Side-chain replacements in a minibinder against PraB

The starting design is a 65-residue helical minibinder that rests mainly on its second and third helices against PraB, the Pseudomonas protein activator of alkane oxidation.

Target sequence: MNPYGTALKILALLGLGIWSLASSAFTPWGPFTATGPLTVKYNPALPAATCTLTVHGLANGGVAQLHAATIGGANPICSTVAAQGLPWGWQPTSATAVNFSGMSIRIGTVTCGTGATVLATSWSNAGNSLSASSQPLGGCTLQSLTLTTSPALTLP

Starting design: SHVSPEEMEELQELMAEYLTEEEQKLFYNILEIINRKHGGPKSPASQEFLRQMLETLREVKAAAQ

Predicted structure:
């Protein structure tokens, strides 16, 4: 029985397993901006907040880190909305799926989301866009989000 | 457009019937922020928020019937 041969085979299998677990990665690397509509229901009895979210991020190492965010738009409520808990993250899980981690906003006096929040999002190479619908955002409901990047990002 | 006195009365009745006290406080807190940022309660932004609230509560009433 060759104990060194067995240990080497186990280490080689673990090495191959690590390489085969690599997920999809955003390209190109570098800074980007993403913008688009955001709708959040922060209270069931009050009007939804329909706004424009703009984020600034860096694609690096296959993921993206969002280091700045602003909320605007013509809806009056949008003047009460602020991003918080930056940086936020985009972690691809497949060529069409991205975990959007840490998103948190404040609408007036209501907090939606925390650093532990993970939004399940869809990614489209054709639209260079991230989208999500109907899911929790902390004590709020994210009704819809679509962000289109500039420059275009892709997941191979 | 501006919310009429009749619409304002309707809004106040709907809020009393369909909002908790905590939800009413939240509404007035948000309205106060909007008023401050947009130049007062008669501003177009403040009036649009009141109209959105009125339409939302009309929908709540319709769904409850």
């Amino acid at each position: 029985m060759n104990p060194y041969g067995t240990a080497l085979k186990i280490l080689a299998l673990l090495g191959l397993g690590i390489w085969s677990l690599a997920s999809s990665a955003f390209t190109p690397w570098g800074p980007f901006t993403a913008t688009g509509p955001l709708t959040v229901k922060y209270n069931p009895a009050l009007p939804a907040a329909t706004c424009t979210l703009t984020v600034h991020g860096l694609a690096n190492g296959g993921v993206a880190q969002l280091h700045a965010a602003t909320i605007g738009g013509a809806n009056p409520i949008c003047s009460t909305v602020a991003a918080q808990g930056l940086p936020w993250g985009w972690q691809p899980t497949s060529a069409t799926a991205v975990n959007f981690s840490g998103m948190s906003i404040r609408i007036g006096t209501v907090t939606c989301g925390t650093g532990a929040t993970v939004l399940a999002t869809s990614w489209s190479n054709a639209g260079n866009s991230l989208s999500a619908s109907s899911q929790p955002l902390g004590g709020c409901t994210l009704q819809s989000l679509t962000l289109t990047t500039s420059p275009a990002l892709t997941l191979p | 457009s501006h919310v009429s006195p009749e619409e304002m009365e309707e809004l106040q009745e709907l809020m009393a019937e369909y909002l908790t006290e905590e939800e009413q406080k939240l509404f007035y807190n948000i309205l106060e922020i909007i008023n401050r940022k947009h130049g007062g309660p008669k501003s177009p932004a403040s009036q649009e928020f009141l109209r959105q609230m009125l339409e939302t509560l009309r929908e709540v009433k319709a769904a409850a019937q």

The binder's helix 2 reaches from target loop residues Tyr42, Asn43, Leu46 and Val110 to a short target helix bearing Pro76, Ile77, Ser79 and Thr80. Helix 3 lies against target Leu46, Pro47 and Pro76. No experiment backs the structures or binding outcomes described here; all are predictions.

Each candidate makes one replacement in the parent sequence, the best design so far, and is compared with it. A replacement is carried forward only where stated.

1. What happens with Ile34→Trp, at a helix 2 position that rests on target Pro76? Result: Predicted affinity falls sharply. The candidate cannot be placed reliably on the target, so its contacts are unknown. The bulky indole probably does not fit against the short target helix.

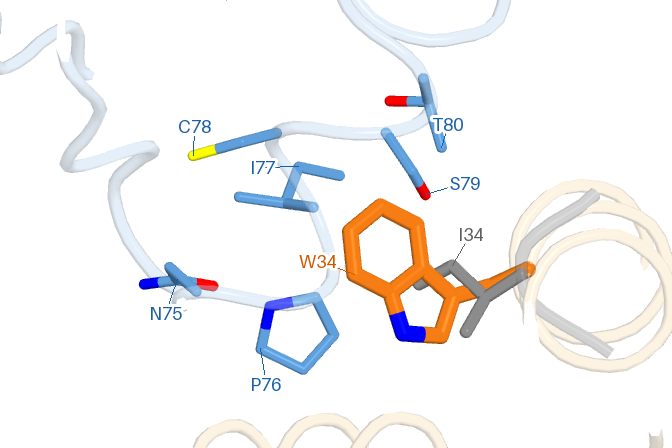
Ile34→Trp is overlaid on the parent's pose near target Pro76, Ile77 and Thr80, with the old side chain gray, the new one orange and target residues blue. Here and below, any dashes link polar atoms that lie close in one sampled model; the text goes by what most predictions agree on, which may be fewer bonds.

2. Gln52 in the binder's helix 3 lies against target Pro47. What does shortening it, Gln52→Asn, do? Result: Predicted affinity is about the same. Asn52 only grazes target Pro47, Asn75 and Pro76, and binder Lys37 loses its hydrogen bond to the target backbone. The glutamine's reach seems to matter little.

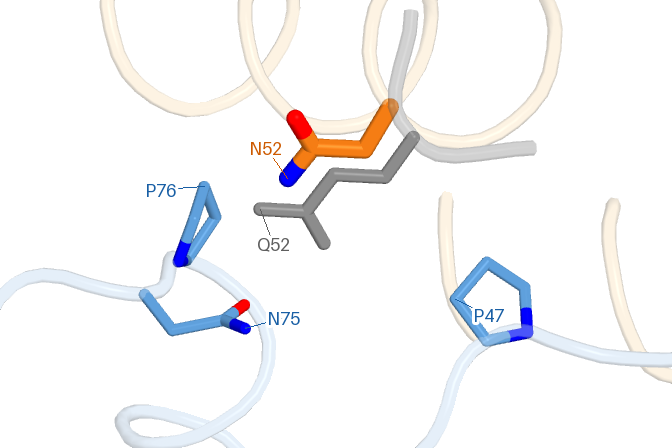
Gln52→Asn is shown with target Pro47, Asn75 and Pro76.

3. Binder His38, in helix 2, touches and hydrogen-bonds to target Ser79. How does His38→Thr fare? Result: The candidate is predicted to bind worse. Thr38 makes no lasting contact, and binder Ala45 leaves target Pro76. Threonine's branched side chain may unsettle this end of the helix.

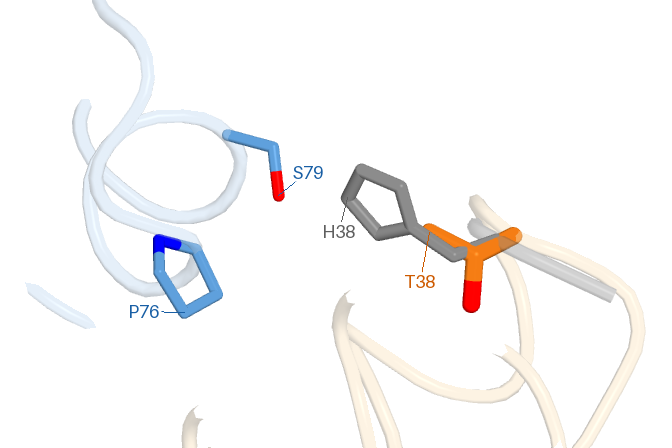
His38→Thr is shown with target Pro76 and Ser79.

4. What follows from Glu48→Trp, where helix 3 meets target Pro76? Result: The replacement is predicted to diminish binding greatly. Trp48 spreads over target Asn75, Pro76 and Ile77, but binder Phe49 shifts from target Pro76 to Ile77, while binder Ile30 and Thr56 lose target Ile77 and Pro47, respectively. The large ring appears to gain contact at its neighbors' expense.

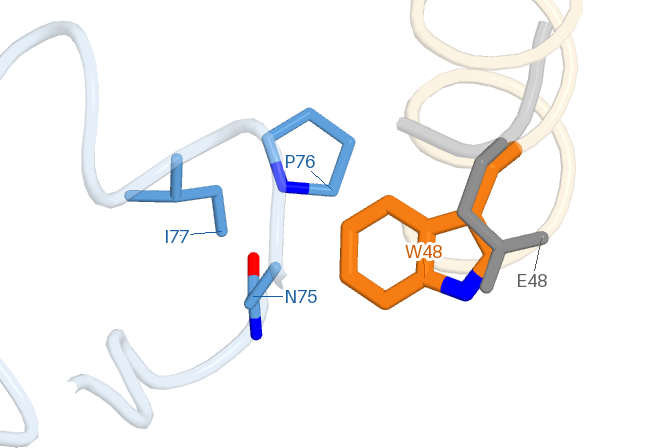
Glu48→Trp is shown with target Asn75, Pro76 and Ile77.

5. Binder Leu26, in helix 2, sits among target Asn43, Leu46 and Val110. Does its isomer, through Leu26→Ile, make a difference? Result: Predicted affinity rises, and this candidate becomes the parent sequence. Ile26 keeps target Leu46 and Val110, binder Leu19 reaches target Leu46, and binder Asn29 hydrogen-bonds to the backbone of target Thr109. Moving the branch point may let the helix settle against both loops.

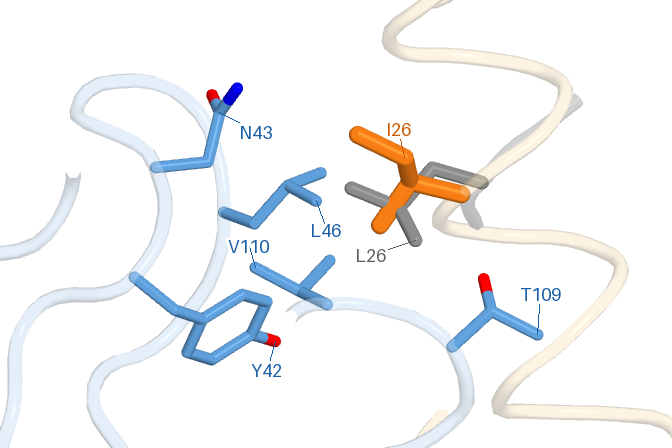
Leu26→Ile is shown with target Tyr42, Asn43, Leu46, Thr109 and Val110.

6. What does Asn29→Thr do to the helix 2 contact with the backbone of target Thr109? Result: Predicted binding is essentially unchanged. Thr29 merely brushes that residue and forms no hydrogen bond, which suggests that the bond is dispensable.

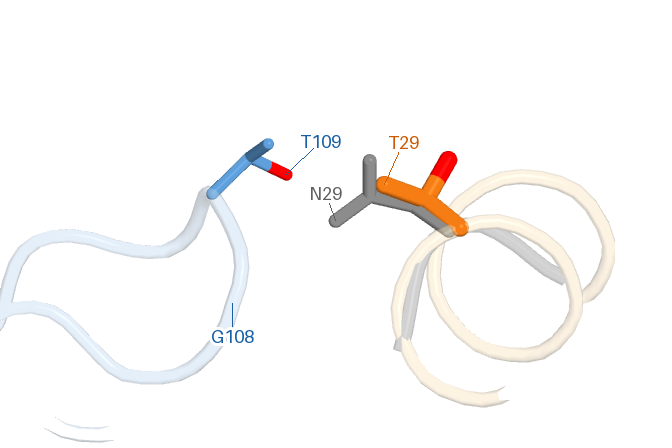
Asn29→Thr is shown with target Gly108 and Thr109.

7. Binder Glu48 leans on target Pro76. What if Glu48→Lys reverses its charge? Result: Predicted affinity falls. Lys48 still touches the proline, so contacts do not explain the loss. Since tryptophan also fares worse, the negative charge may be useful here.

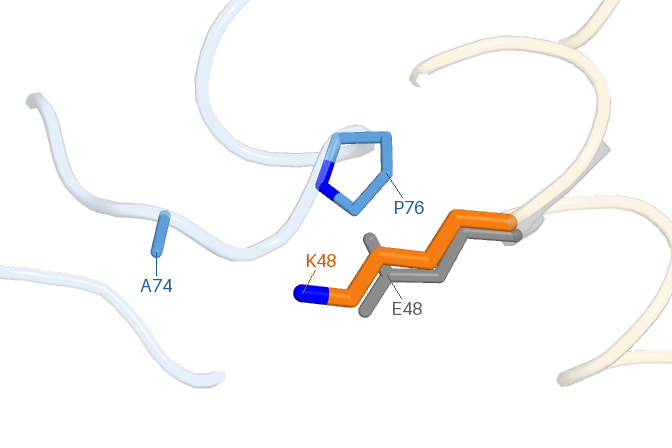
Glu48→Lys is shown with target Ala74 and Pro76.

8. How does Ile30→Lys fare, at a helix 2 position contacting target Tyr42 and Ile77? Result: This candidate is predicted to bind far worse. No dependable arrangement of the complex emerges. A likely cause is the cost of stripping water from a charged group to put it among largely nonpolar side chains.

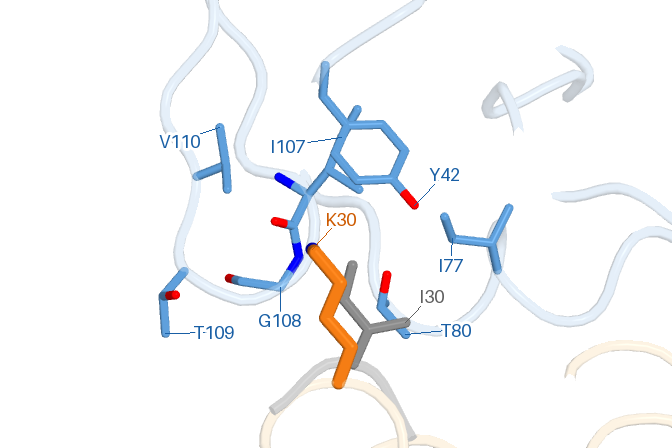
Ile30→Lys is overlaid on the parent's pose near target Tyr42, Ile77, Ile107 and Val110.

9. Binder Met53, in helix 3, covers target Leu46 and Pro47. What is the effect of Met53→Thr? Result: It is predicted to boost binding, and Thr53 joins Ile26 in the parent sequence. Thr53 touches only target Pro47, while binder Phe27 now meets target Leu46 and binder Val60 meets target Ala45. The shorter side chain plausibly lets this loop nestle between the helices.

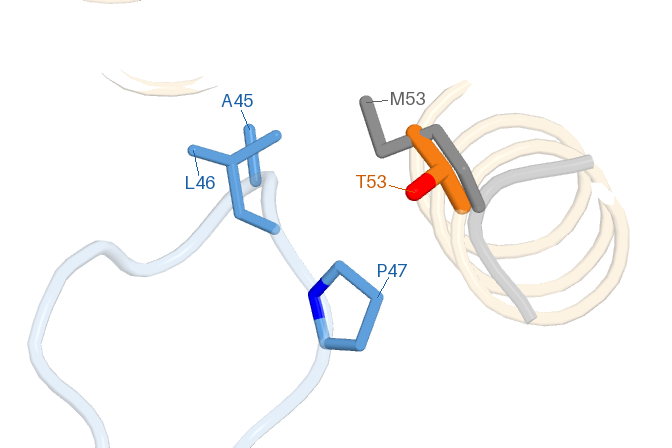
Met53→Thr is shown with target Ala45, Leu46 and Pro47.

10. Binder Ile26 now contacts target Tyr42, Leu46 and Val110. What comes of Ile26→Phe? Result: Predicted affinity falls steeply. Phe26 keeps those partners and adds target Ile107, but binder Phe27 loses target Leu46, and binder Ile30 trades target Tyr42 and Ile77 for Thr80 and Ile107. The ring seems to push the surrounding packing out of register.

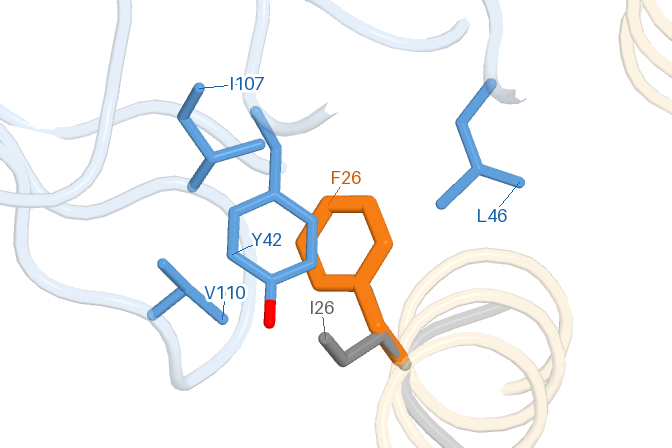
Ile26→Phe is shown with target Tyr42, Leu46, Ile107 and Val110.

11. What about Thr56→Phe, where helix 3 lies along target Ala45, Leu46 and Pro47? Result: The replacement is predicted to diminish binding. Phe56 keeps the same partners, and binder Gln52 gains a hydrogen bond to target Asn75. However, binder Leu19 leaves target Leu46, and binder Glu23 and Asn29 lose their hydrogen bonds to the target. The added bulk may tilt the binder.

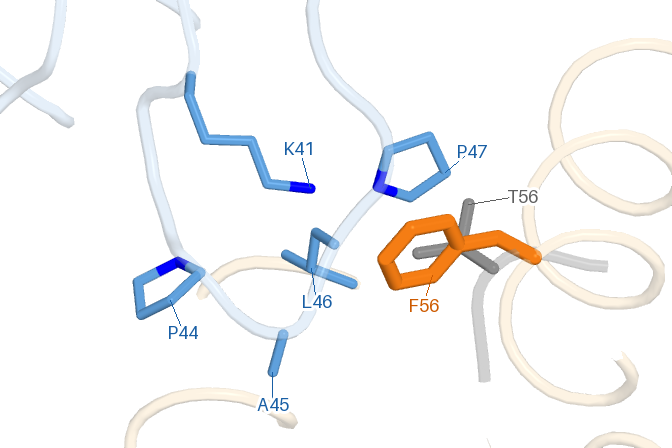
Thr56→Phe is shown with target Ala45, Leu46 and Pro47.

12. Binder His38 still hydrogen-bonds to target Ser79. How does His38→Asn compare? Result: Predicted affinity holds about level. Asn38 has no stable target contact, and binder Lys37 no longer rests against target Ser79. The lost hydrogen bond alone therefore seems unlikely to explain the threonine result, although the parent sequences differ.

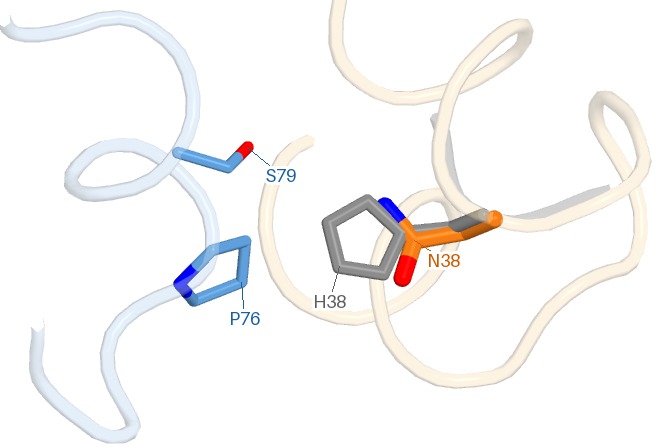
His38→Asn is shown with target Pro76 and Ser79.

13. Binder Ile33, in helix 2, touches target Thr80. Does making it polar with Ile33→Gln matter? Result: The candidate is predicted to bind about as well. Gln33 keeps the contact, though binder Ile34 loses target Thr80 and binder Asn29 loses its hydrogen bond. Position 33 may be exposed enough to accept an amide.

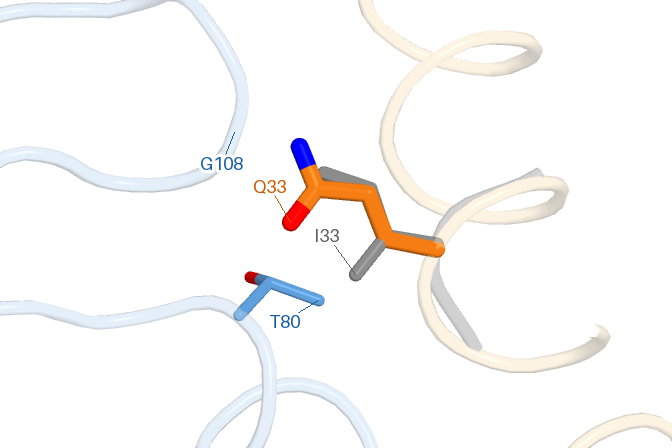
Ile33→Gln is shown with target Thr80 and Gly108.

14. Early in helix 2, binder Glu23 touches and hydrogen-bonds to target Asn43. What does Glu23→Ala bring? Result: Predicted affinity rises, and Ala23 enters the parent sequence. It only skims target Asn43 and Leu46, while binder Phe49 takes over from binder Ile30 against target Ile77. The contacts offer no clear explanation; alanine's preference for helices may outweigh the lost bond.

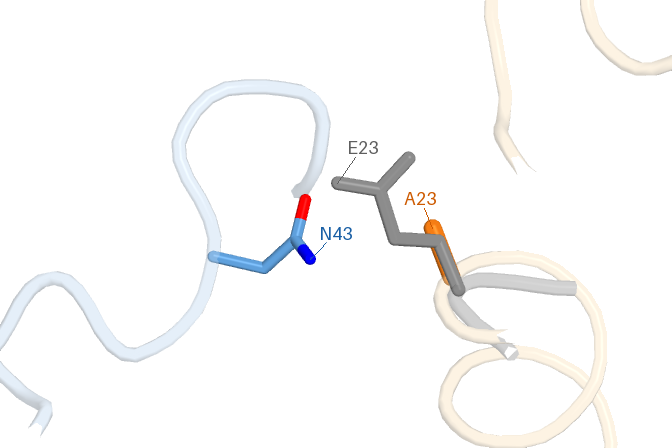
Glu23→Ala is shown with target Asn43.

15. How does Phe27→Asn fare, where helix 2 rests on target Leu46? Result: It is predicted to diminish binding strongly. Asn27 still reaches that leucine, but binder Ile26 loses it, and binder Phe49 and Gln52 leave target Pro47. A small polar group probably cannot support the hydrophobic cluster around this loop.

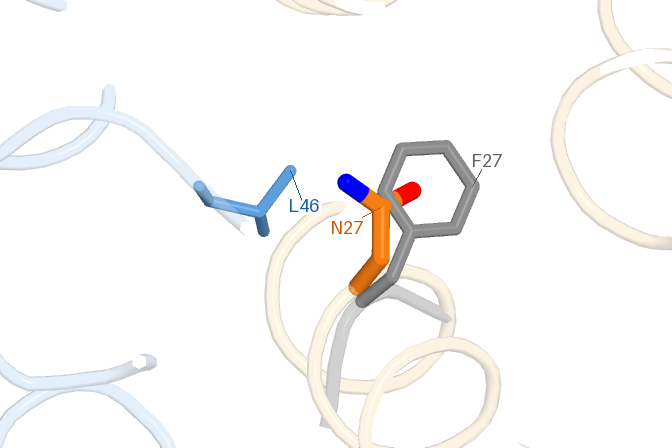
Phe27→Asn is shown with target Leu46.

16. What if Ile33→Val trims the binder side chain lying against target Thr80? Result: Predicted affinity hardly moves. Val33 keeps the same contact, and together with the glutamine candidate this points to a tolerant position.

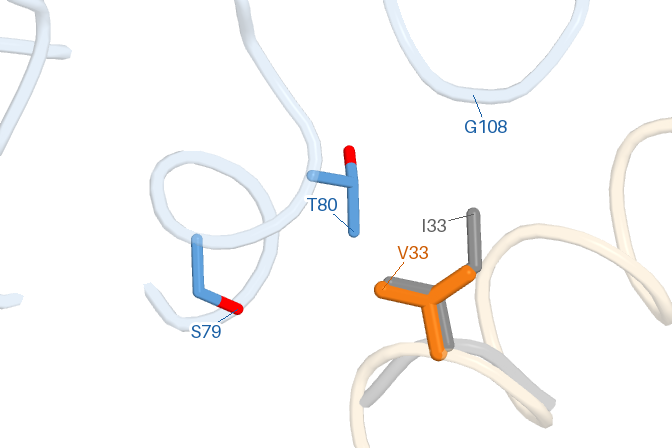
Ile33→Val is shown with target Ser79, Thr80 and Gly108.

17. Binder Ile34 now touches target Pro76 and Thr80. What is the outcome of Ile34→His? Result: The candidate is predicted to bind worse. His34 contacts target Pro76 and Ile77 and hydrogen-bonds to the latter's backbone, while binder Ile30 displaces binder Phe49 from that isoleucine. Considering tryptophan too, the site seems to prefer a compact aliphatic group to a ring, even one offering a hydrogen bond.

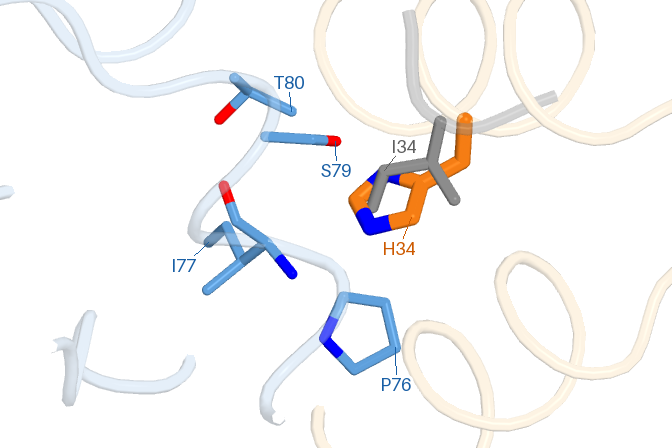
Ile34→His is shown with target Pro76, Ile77, Ser79 and Thr80.

The best design overall is candidate 14, which carries Glu23→Ala, Leu26→Ile and Met53→Thr and is predicted to bind far better than the starting design.

Final sequence: SHVSPEEMEELQELMAEYLTEEAQKIFYNILEIINRKHGGPKSPASQEFLRQTLETLREVKAAAQ

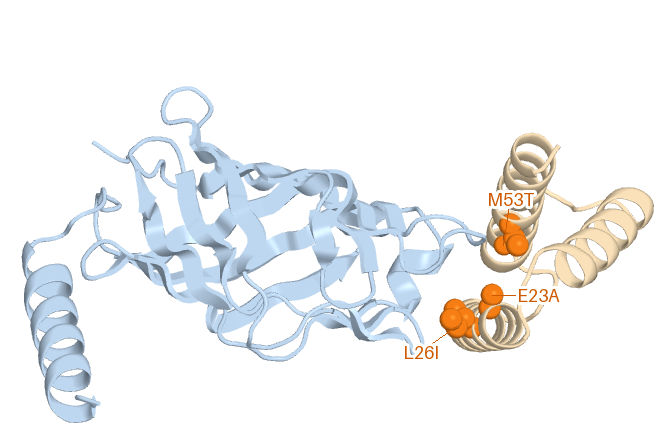
The final complex is shown with the target pale blue, the binder pale orange and the side chains that differ from the start as orange spheres.

For PraB, the predictions favor a closely fitted hydrophobic face on helix 2. Binder Ile26 meets target Tyr42, Leu46 and Val110, binder Phe27 adds a large nonpolar surface against target Leu46, binder Ile30 meets target Tyr42, and binder Ile34 covers target Pro76 and Thr80. On helix 3, they favor small threonines at 53 and 56 along the target's Ala45 to Pro47 loop, and glutamate at 48 beside target Pro76.

Toward the binder's edges, alanine is preferred to glutamate at 23, histidine or asparagine serves at 38, and positions 29, 33 and 52 tolerate the replacements tried. The predictions argue against aromatic rings at 26, 34, 48 and 56, lysine at 30 or 48, asparagine at 27 and threonine at 38. Across these candidates, preserving the fit of neighboring side chains appears to matter more than adding a contact or hydrogen bond.